The target is the antibiotic biosynthesis monooxygenase from Rhodospirillales bacterium, possibly one domain of it.

Target sequence: MAKFVVVVLFKAKPGHLEEIRSLMMANAEISVAEEENCYQFDVVRRQDDENAFIFYETYKDLASFEYHLTTDHSIAFNAKLKEMGDKTERIPMRCEMISG

Starting binder, 82 residues: MSLRERFEELASNPEGYAYFVIAHIMYRKRQSNPSLSPEEREEALDRIRRVLRLLFRKMLGVELSDEEVDELIRMVDEELSQ

Computed backbone of the complex, before any changes:
């Protein structure tokens, strides 16, 4: 049962999405495939902005999310974001699952 | 298609390239850490193998043999270290 949730508001400036799209998707896919306690990592695109996304990530607990941050797939994604600087914006929100 | 040809096809695809970048980072981290025990080195290598097998299953529908995945690791290191 997932008790820890991360919701991320993510946006790339127009013309810069393709620089990150494949690493964004690889991170999500590998997280679910390789992390025992990452149960869900959905990447959804907003209907009102083709460059804006929401990540819905669920984990067993906070420690599991902290482990996710140490994985090479998450580090590769975050390193590319750091390289891109202000071409992307990310607002992470750490949440508690209160339903189900 | 040969393993080299499959590698080149996937490396020219942005999704494939992203996986190879991740695998390369994992490999260089393993190679640069003198403190890893033999068991830790093998575990690190197994994680790299799984990432590359995931890519090949996803994009080509094939399961790599042990020999193929280890050769692929060498190809990735050779090509991305430049």
């Amino acid at each position: 049962m997932a008790k820890f949730v991360v919701v991320v508001l993510f946006k790339a400036k127009p013309g810069h999405l393709e620089e990150i799209r494949s690493l964004m998707m690889a991170n999500a896919e590998i997280s679910v495939a390789e992390e025992e306690n990452c149960y869900q990592f959905d990447v959804v695109r907003r209907q009102d902005d083709e460059n804006a996304f929401i990540f819905y990530e669920t984990y067993k607990d906070l420690a599991s999310f902290e482990y996710h941050l140490t994985t090479d797939h998450s580090i590769a994604f975050n390193a590319k974001l750091k390289e891109m600087g202000d071409k992307t914006e990310r607002i992470p929100m750490r949440c508690e699952m209160i339903s189900g | 298609m040969s393993l080299r040809e499959r590698f080149e096809e996937l490396a020219s695809n942005p999704e494939g390239y992203a996986y190879f970048v991740i695998a390369h980072i994992m490999y260089r981290k393993r190679q640069s850490n003198p403190s890893l025990s033999p068991e830790e080195r093998e575990e690190a290598l197994d994680r790299i193998r799984r990432v590359l097998r995931l890519l090949f299953r996803k994009m080509l529908g094939v399961e790599l043999s042990d020999e193929e995945v280890d050769e692929l690791i060498r190809m990735v290191d050779e090509e991305l270290s430049q």

Whether a variant counts here as a better or worse binder was judged from how its interface scored in a modelled structure; neither the structures nor the outcomes were measured.

The first variant changed Glu15 to Val. Glu15 sits near the start of the binder's second helix, where it made only a faint contact with the target's Ser22. The edit swapped a charged side chain for a small greasy one. Predicted affinity was much lower, and the working design stayed as it was. The model gave no dependable placement for the variant, so Val15's contacts are unknown. The likely reason is the lost negative charge, since Ser22 is polar and its neighbor in the target chain, Arg21, is positive.

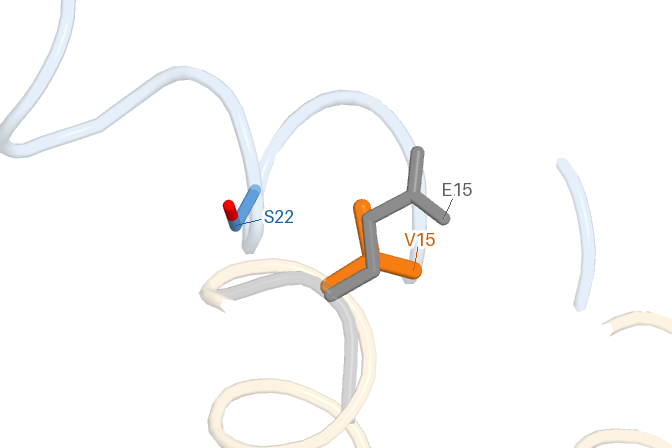
Glu15 to Val beside the target's Ser22, with the old side chain in gray, the new one in orange and the target in blue. Here and below, any dashes link polar atoms that lie close in one sampled model; the text goes by what most predictions agree on, which may be fewer bonds.

The next variant combined three edits in the same helix: Glu15 to Asp, Ala18 to Met and Ile22 to Val. Ala18 had packed on the target's Ser22 and Leu23, and Ile22 on its Leu23, Ile30 and His73. The edits kept the acid at 15, enlarged 18 and trimmed 22. The model rated this variant less likely to bind, and none of the edits was kept. Without a trustworthy pose, the blame cannot be divided. One possibility is that the altered sizes at 18 and 22 disturbed a close fit.

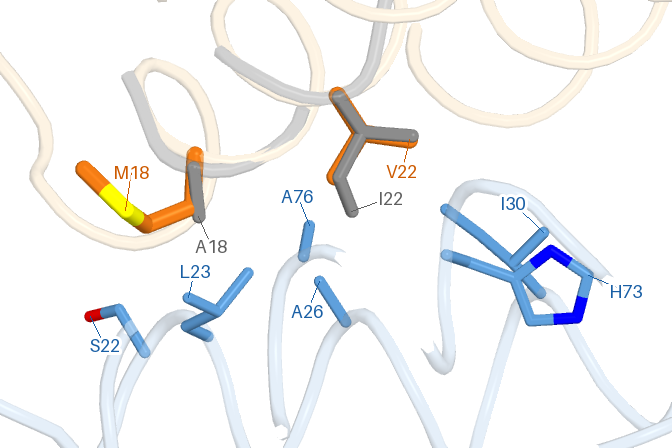
Ile22 to Val and Ala18 to Met, shown with the target's Ser22, Leu23, Ala26, Ile30, His73 and Ala76.

Another triple variant carried Ile25 to His, Lys29 to Arg and Lys58 to Asn. Ile25 had packed on the target's Ala76, and Lys29 had formed a salt bridge with its Asp72. Lys58, in the binder's third helix, had rested against the target's Glu29 and paired with its charge. Binding was predicted to weaken greatly, so the working design did not change. Again the new contacts could not be placed with confidence. Asn58 has no charge to offer Glu29, which may have contributed, but the three edits were not separated.

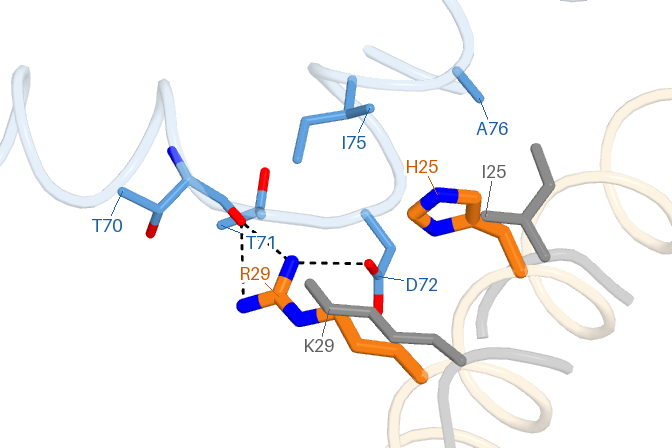
Lys29 to Arg and Ile25 to His, near the target's Thr70, Thr71, Asp72, Ile75 and Ala76.

Then came Glu15 to His with Lys58 to Tyr. Glu15 still had its faint contact with the target's Ser22, and Lys58 its salt bridge with Glu29. By the model, this pair was far less likely to bind, and both edits were dropped. No reliable pose showed where the new rings went. Both edits removed a charge, and losing the positive one opposite Glu29 is a plausible part of the cost.

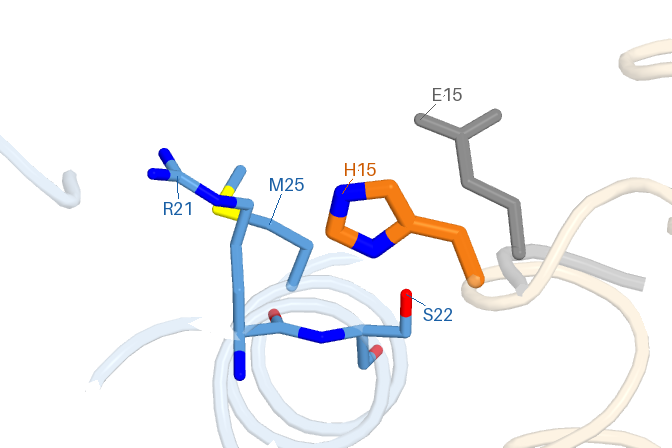
Glu15 to His, with the variant laid onto the earlier design's pose, near the target's Arg21, Ser22 and Met25.

A single edit followed in the third helix, Val51 to Met. Val51 had packed on the target's Ile30, and Met is also hydrophobic but longer and more flexible. Predicted affinity fell sharply, and Val51 stayed in the working design. The variant's contacts were not resolved. Because greasiness was preserved, size is the likelier problem: the longer side chain may not have fitted against Ile30.

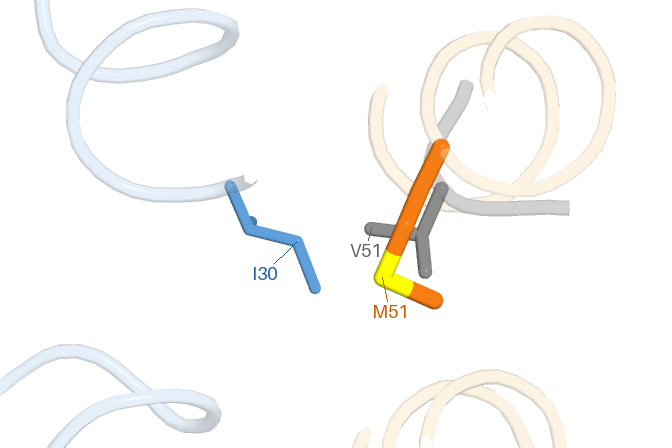
Val51 to Met, shown against the target's Ile30.

Glu15 to Asp was next tried alone. This edit kept the negative charge of Glu15, which had only brushed the target's Ser22, on a shorter side chain. It was predicted to strengthen binding greatly, and Asp15 became part of the working design. The new residue formed a salt bridge with the target's Arg21 and a hydrogen bond to Ser22. Pairing opposite charges is the probable source of the gain. It also suggests that the earlier triple variant was held back by its edits at 18 and 22, together or singly, rather than by Asp15.

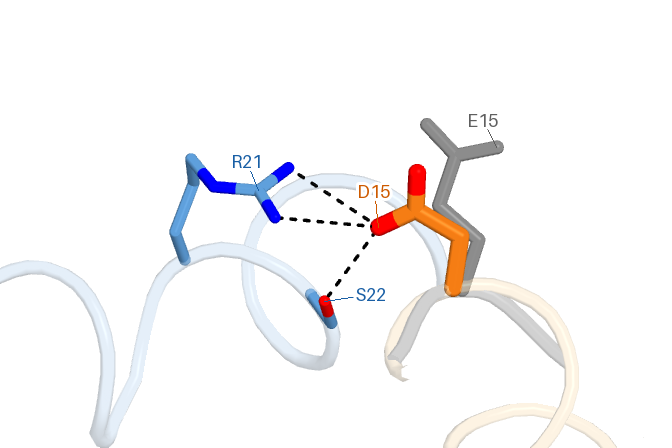
Glu15 to Asp, with the target's Arg21 and Ser22.

The following variant joined Arg6 to Gln, in the first helix, with Tyr17 to Arg, in the second. Neither old residue had a steady contact with the target. Predicted affinity was higher, and both edits were carried forward. The new residues did not touch the target steadily either, so the contacts do not explain the improvement, and the two edits cannot be ranked against each other.

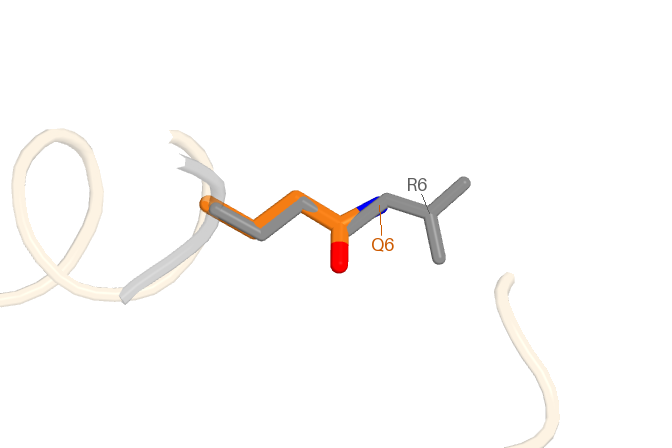
Arg6 to Gln, with no target residue close enough to be drawn.

Lys29 to Leu and Lys58 to Glu were made together. Lys29 had its salt bridge with the target's Asp72, and Lys58 its salt bridge with Glu29. The result was a much lower predicted affinity, and the working design kept both lysines. The pose was too uncertain to read contacts from. Glu58 would bring a negative charge toward the target's own negative Glu29, so repulsion there is a reasonable suspicion, though Leu29 changed as well.

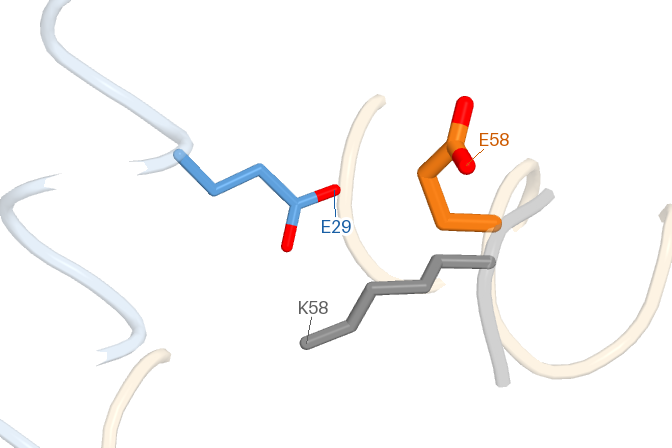
Lys58 to Glu, beside the target's Glu29.

Met26 to Trp was paired with Leu60 to Phe. Met26, in the second helix, had packed on the target's Asp72, while Leu60, in the third, had no steady contact with the target. The model considered this variant far less likely to bind, and neither edit was kept. This time the pose was readable. Trp26 still packed on Asp72, Ile22 now touched Asp72 too, and Ile25 packed on Ala76, but Lys58 no longer rested against Glu29. That loss may have mattered, though it hardly accounts for so large a drop.

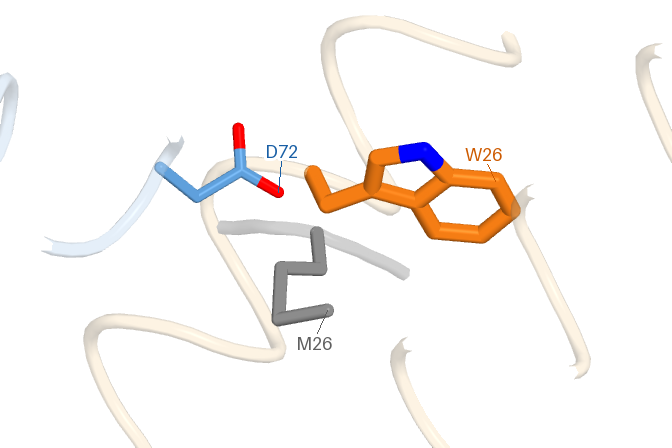
Met26 to Trp, near the target's Asp72.

Three interface positions changed at once in the next variant: Ala18 to Lys, Met26 to Ile and Arg50 to Leu. Ala18 had packed on the target's Ser22 and Leu23, and Met26 on its Asp72. Arg50, in the third helix, had packed on Glu34 and formed a salt bridge with it. Binding was predicted to be much weaker, and all three edits were left out. With no firm pose, the cause stays open. Leu50 cannot pair with Glu34's charge, which is one likely contributor.

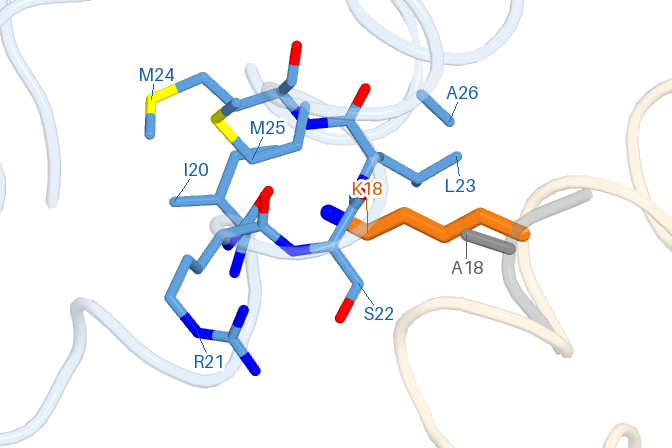
Ala18 to Lys, with the variant laid onto the earlier design's pose, near the target's Ile20 to Ala26.

Lys29 to Ala, Gln31 to Glu and Ile48 to Val came as a set. Lys29 had its salt bridge with the target's Asp72; Gln31 and Ile48 had no steady target contact. The variant was predicted to bind more strongly, and all three edits joined the working design. None of the new residues touched the target steadily. Elsewhere, Pro14 came to pack on the target's Glu18, Val21 on Lys80 and Ile22 on Ala26, while the backbones of Pro14 and Asp15 lost their hydrogen bonds to Ser22. The added packing may have helped, but no single edit can claim it. The salt bridge from Lys29 was evidently dispensable in this setting.

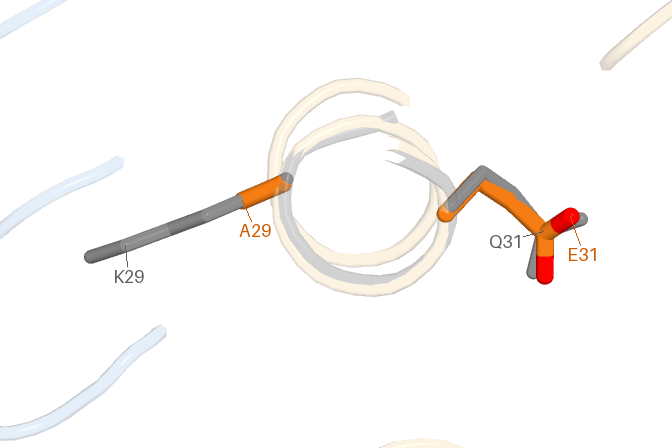
Lys29 to Ala and Gln31 to Glu, with the old binder laid onto the new pose and no target residue close enough to be drawn.

Next came Tyr19 to Lys, Leu54 to Ile and Lys58 to Glu. Tyr19, in the second helix, had packed on the target's Ala26 and Ile30 and hydrogen-bonded to Glu29. Leu54, in the third, had packed on Ile30 and Ala33, and Lys58 had paired with Glu29. Predicted affinity dropped steeply, and the working design was unchanged. The new contacts could not be settled. Glu58 again set like charge near Glu29, a probable handicap, but its share cannot be separated from the others.

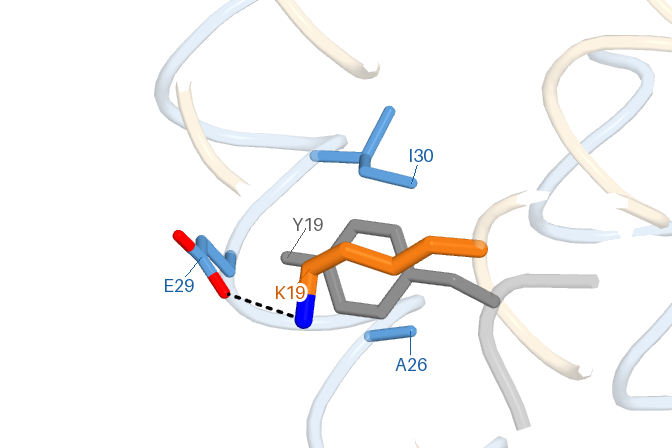
Tyr19 to Lys, with the target's Ala26, Glu29 and Ile30.

Ile22 to Val was then combined with Ala29 to Arg. Ile22 now packed on the target's Leu23, Ala26, Ile30 and His73, whereas Ala29 had no steady contact. The pair was far less likely to bind, by the model, and was not adopted. Arg29 did form a salt bridge with Asp72, and the backbone of Pro14 regained its hydrogen bond to Ser22. But Val22 kept only Ile30 and His73, and packing on Glu18 and Lys80 was lost. The smaller Val22 probably filled less of the greasy surface, though Arg29 may share the blame.

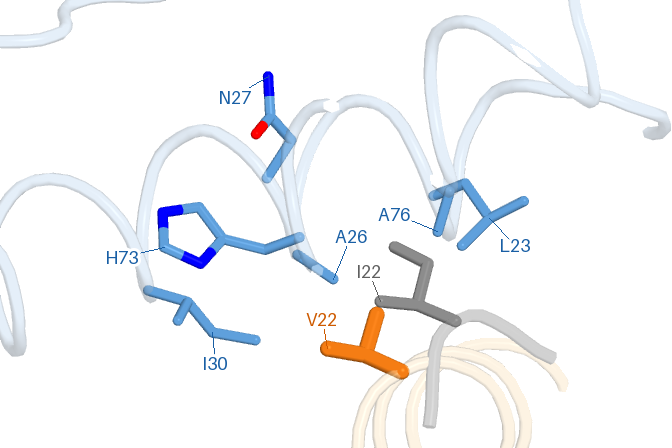
Ile22 to Val, shown with the target's Leu23, Ala26, Asn27, Ile30, His73 and Ala76.

Two leucines were tried together, Pro14 to Leu and Tyr19 to Leu. Pro14 had packed on the target's Glu18, and Tyr19 on Ala26 and Ile30 with its hydrogen bond to Glu29. Binding was predicted to weaken severely, and both original residues stayed. No pose was firm enough to interpret. Leu19 keeps some greasiness but has neither an aromatic ring nor a polar group for Glu29, a likely part of the loss.

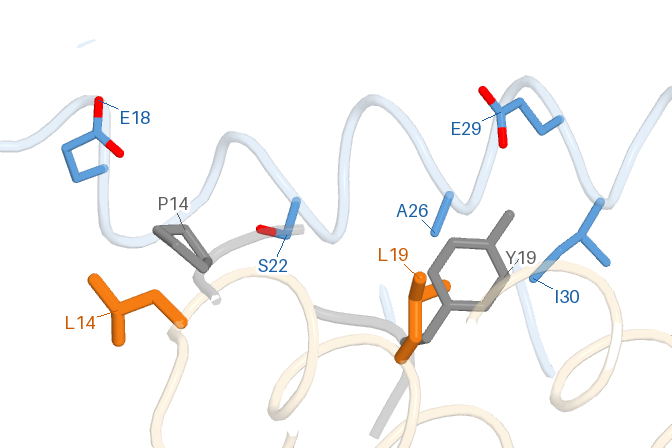
Tyr19 to Leu and Pro14 to Leu, with the target's Glu18, Ser22, Ala26, Glu29 and Ile30.

Asp15 to Glu was paired with Tyr19 to Trp. Asp15 had its salt bridge with the target's Arg21 and its hydrogen bond to Ser22; Tyr19 had the contacts just described. Predicted affinity was essentially unchanged, and the working design was retained. Glu15 now lay near Glu29, a like charge, and Leu54 lost its packing on Ile30 and Ala33. Trp19 packed on Ala26, Glu29 and Ile30. Its broad aromatic surface may have offset those losses.

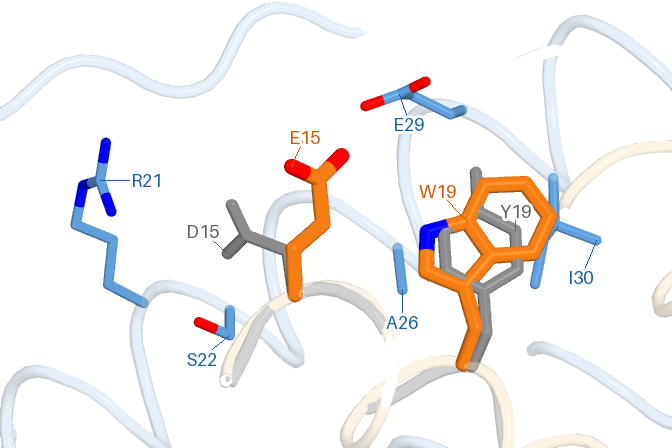
Tyr19 to Trp and Asp15 to Glu, with the target's Arg21, Ser22, Ala26, Glu29 and Ile30.

Tyr19 to Asp was tested by itself, replacing the ring that packed on the target's Ala26 and Ile30 and hydrogen-bonded to Glu29 with a short acid. Predicted affinity was much lower, and Tyr19 remained. The variant had no dependable pose. Asp offers little greasy surface and carries the same charge as Glu29, which together probably explain the fall.

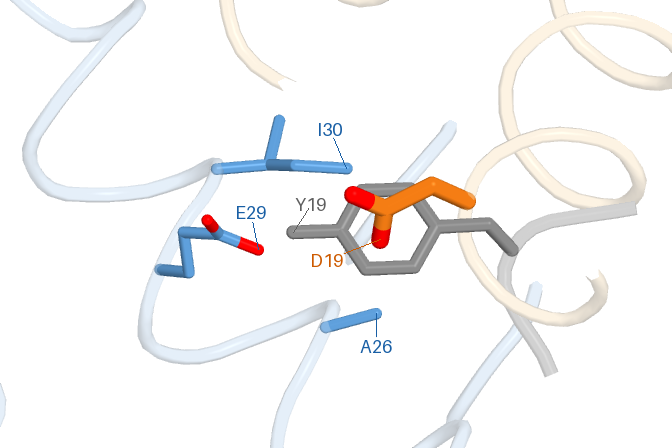
Tyr19 to Asp, with the target's Ala26, Glu29 and Ile30.

The best design overall was therefore the working design carrying Arg6 to Gln, Glu15 to Asp, Tyr17 to Arg, Lys29 to Ala, Gln31 to Glu and Ile48 to Val. Its predicted affinity was far higher than that of the starting binder.

Best design: MSLREQFEELASNPDGRAYFVIAHIMYRARESNPSLSPEEREEALDRVRRVLRLLFRKMLGVELSDEEVDELIRMVDEELSQ

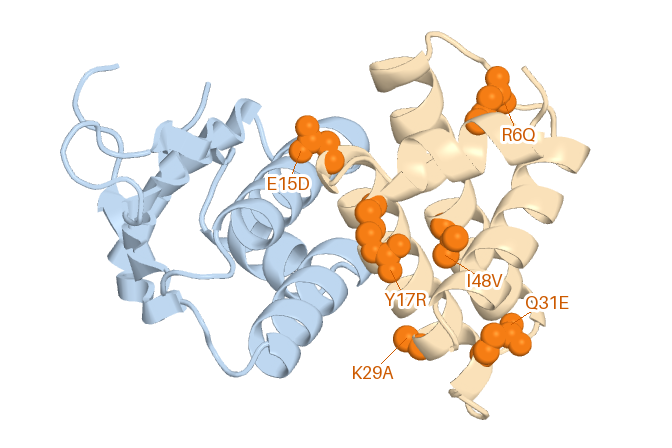
The whole complex, with the target in pale blue, the binder in pale orange and the side chains that differ from the start as orange spheres.

For this target, the predictions favor a binder whose second and third helices set a greasy core among well-placed charges. At the core, position 19 wants an aromatic side chain: Tyr served well, and Trp was tolerated alongside Glu15, while Asp alone was costly. Val51 is best left compact, since Met alone was costly too. Ile22, Leu54 and a small Ala18 also suit the surface around the target's Leu23, Ala26 and Ile30, though their replacements were tested only in combinations.

Around that core, charge should answer charge. An acid at 15 suits Arg21 and Ser22. Asp was much better than Glu when tested alone, but the later return to Glu together with Trp19 cost nothing, so that preference is not absolute. Lys58 faces Glu29, and every variant that replaced it fared much worse, always with other edits present. Arg50 pairs with Glu34, and in the best design Arg47 pairs with Asp72; the first was changed only in a group, the second never.

The things to avoid are acids facing Glu29 and bulkier side chains where the fit is close. Nor is a salt bridge worth adding for its own sake: Lys29 gave way to Ala in a better variant, and Arg29 restored a bond to Asp72 in a much worse one, though other edits were present both times.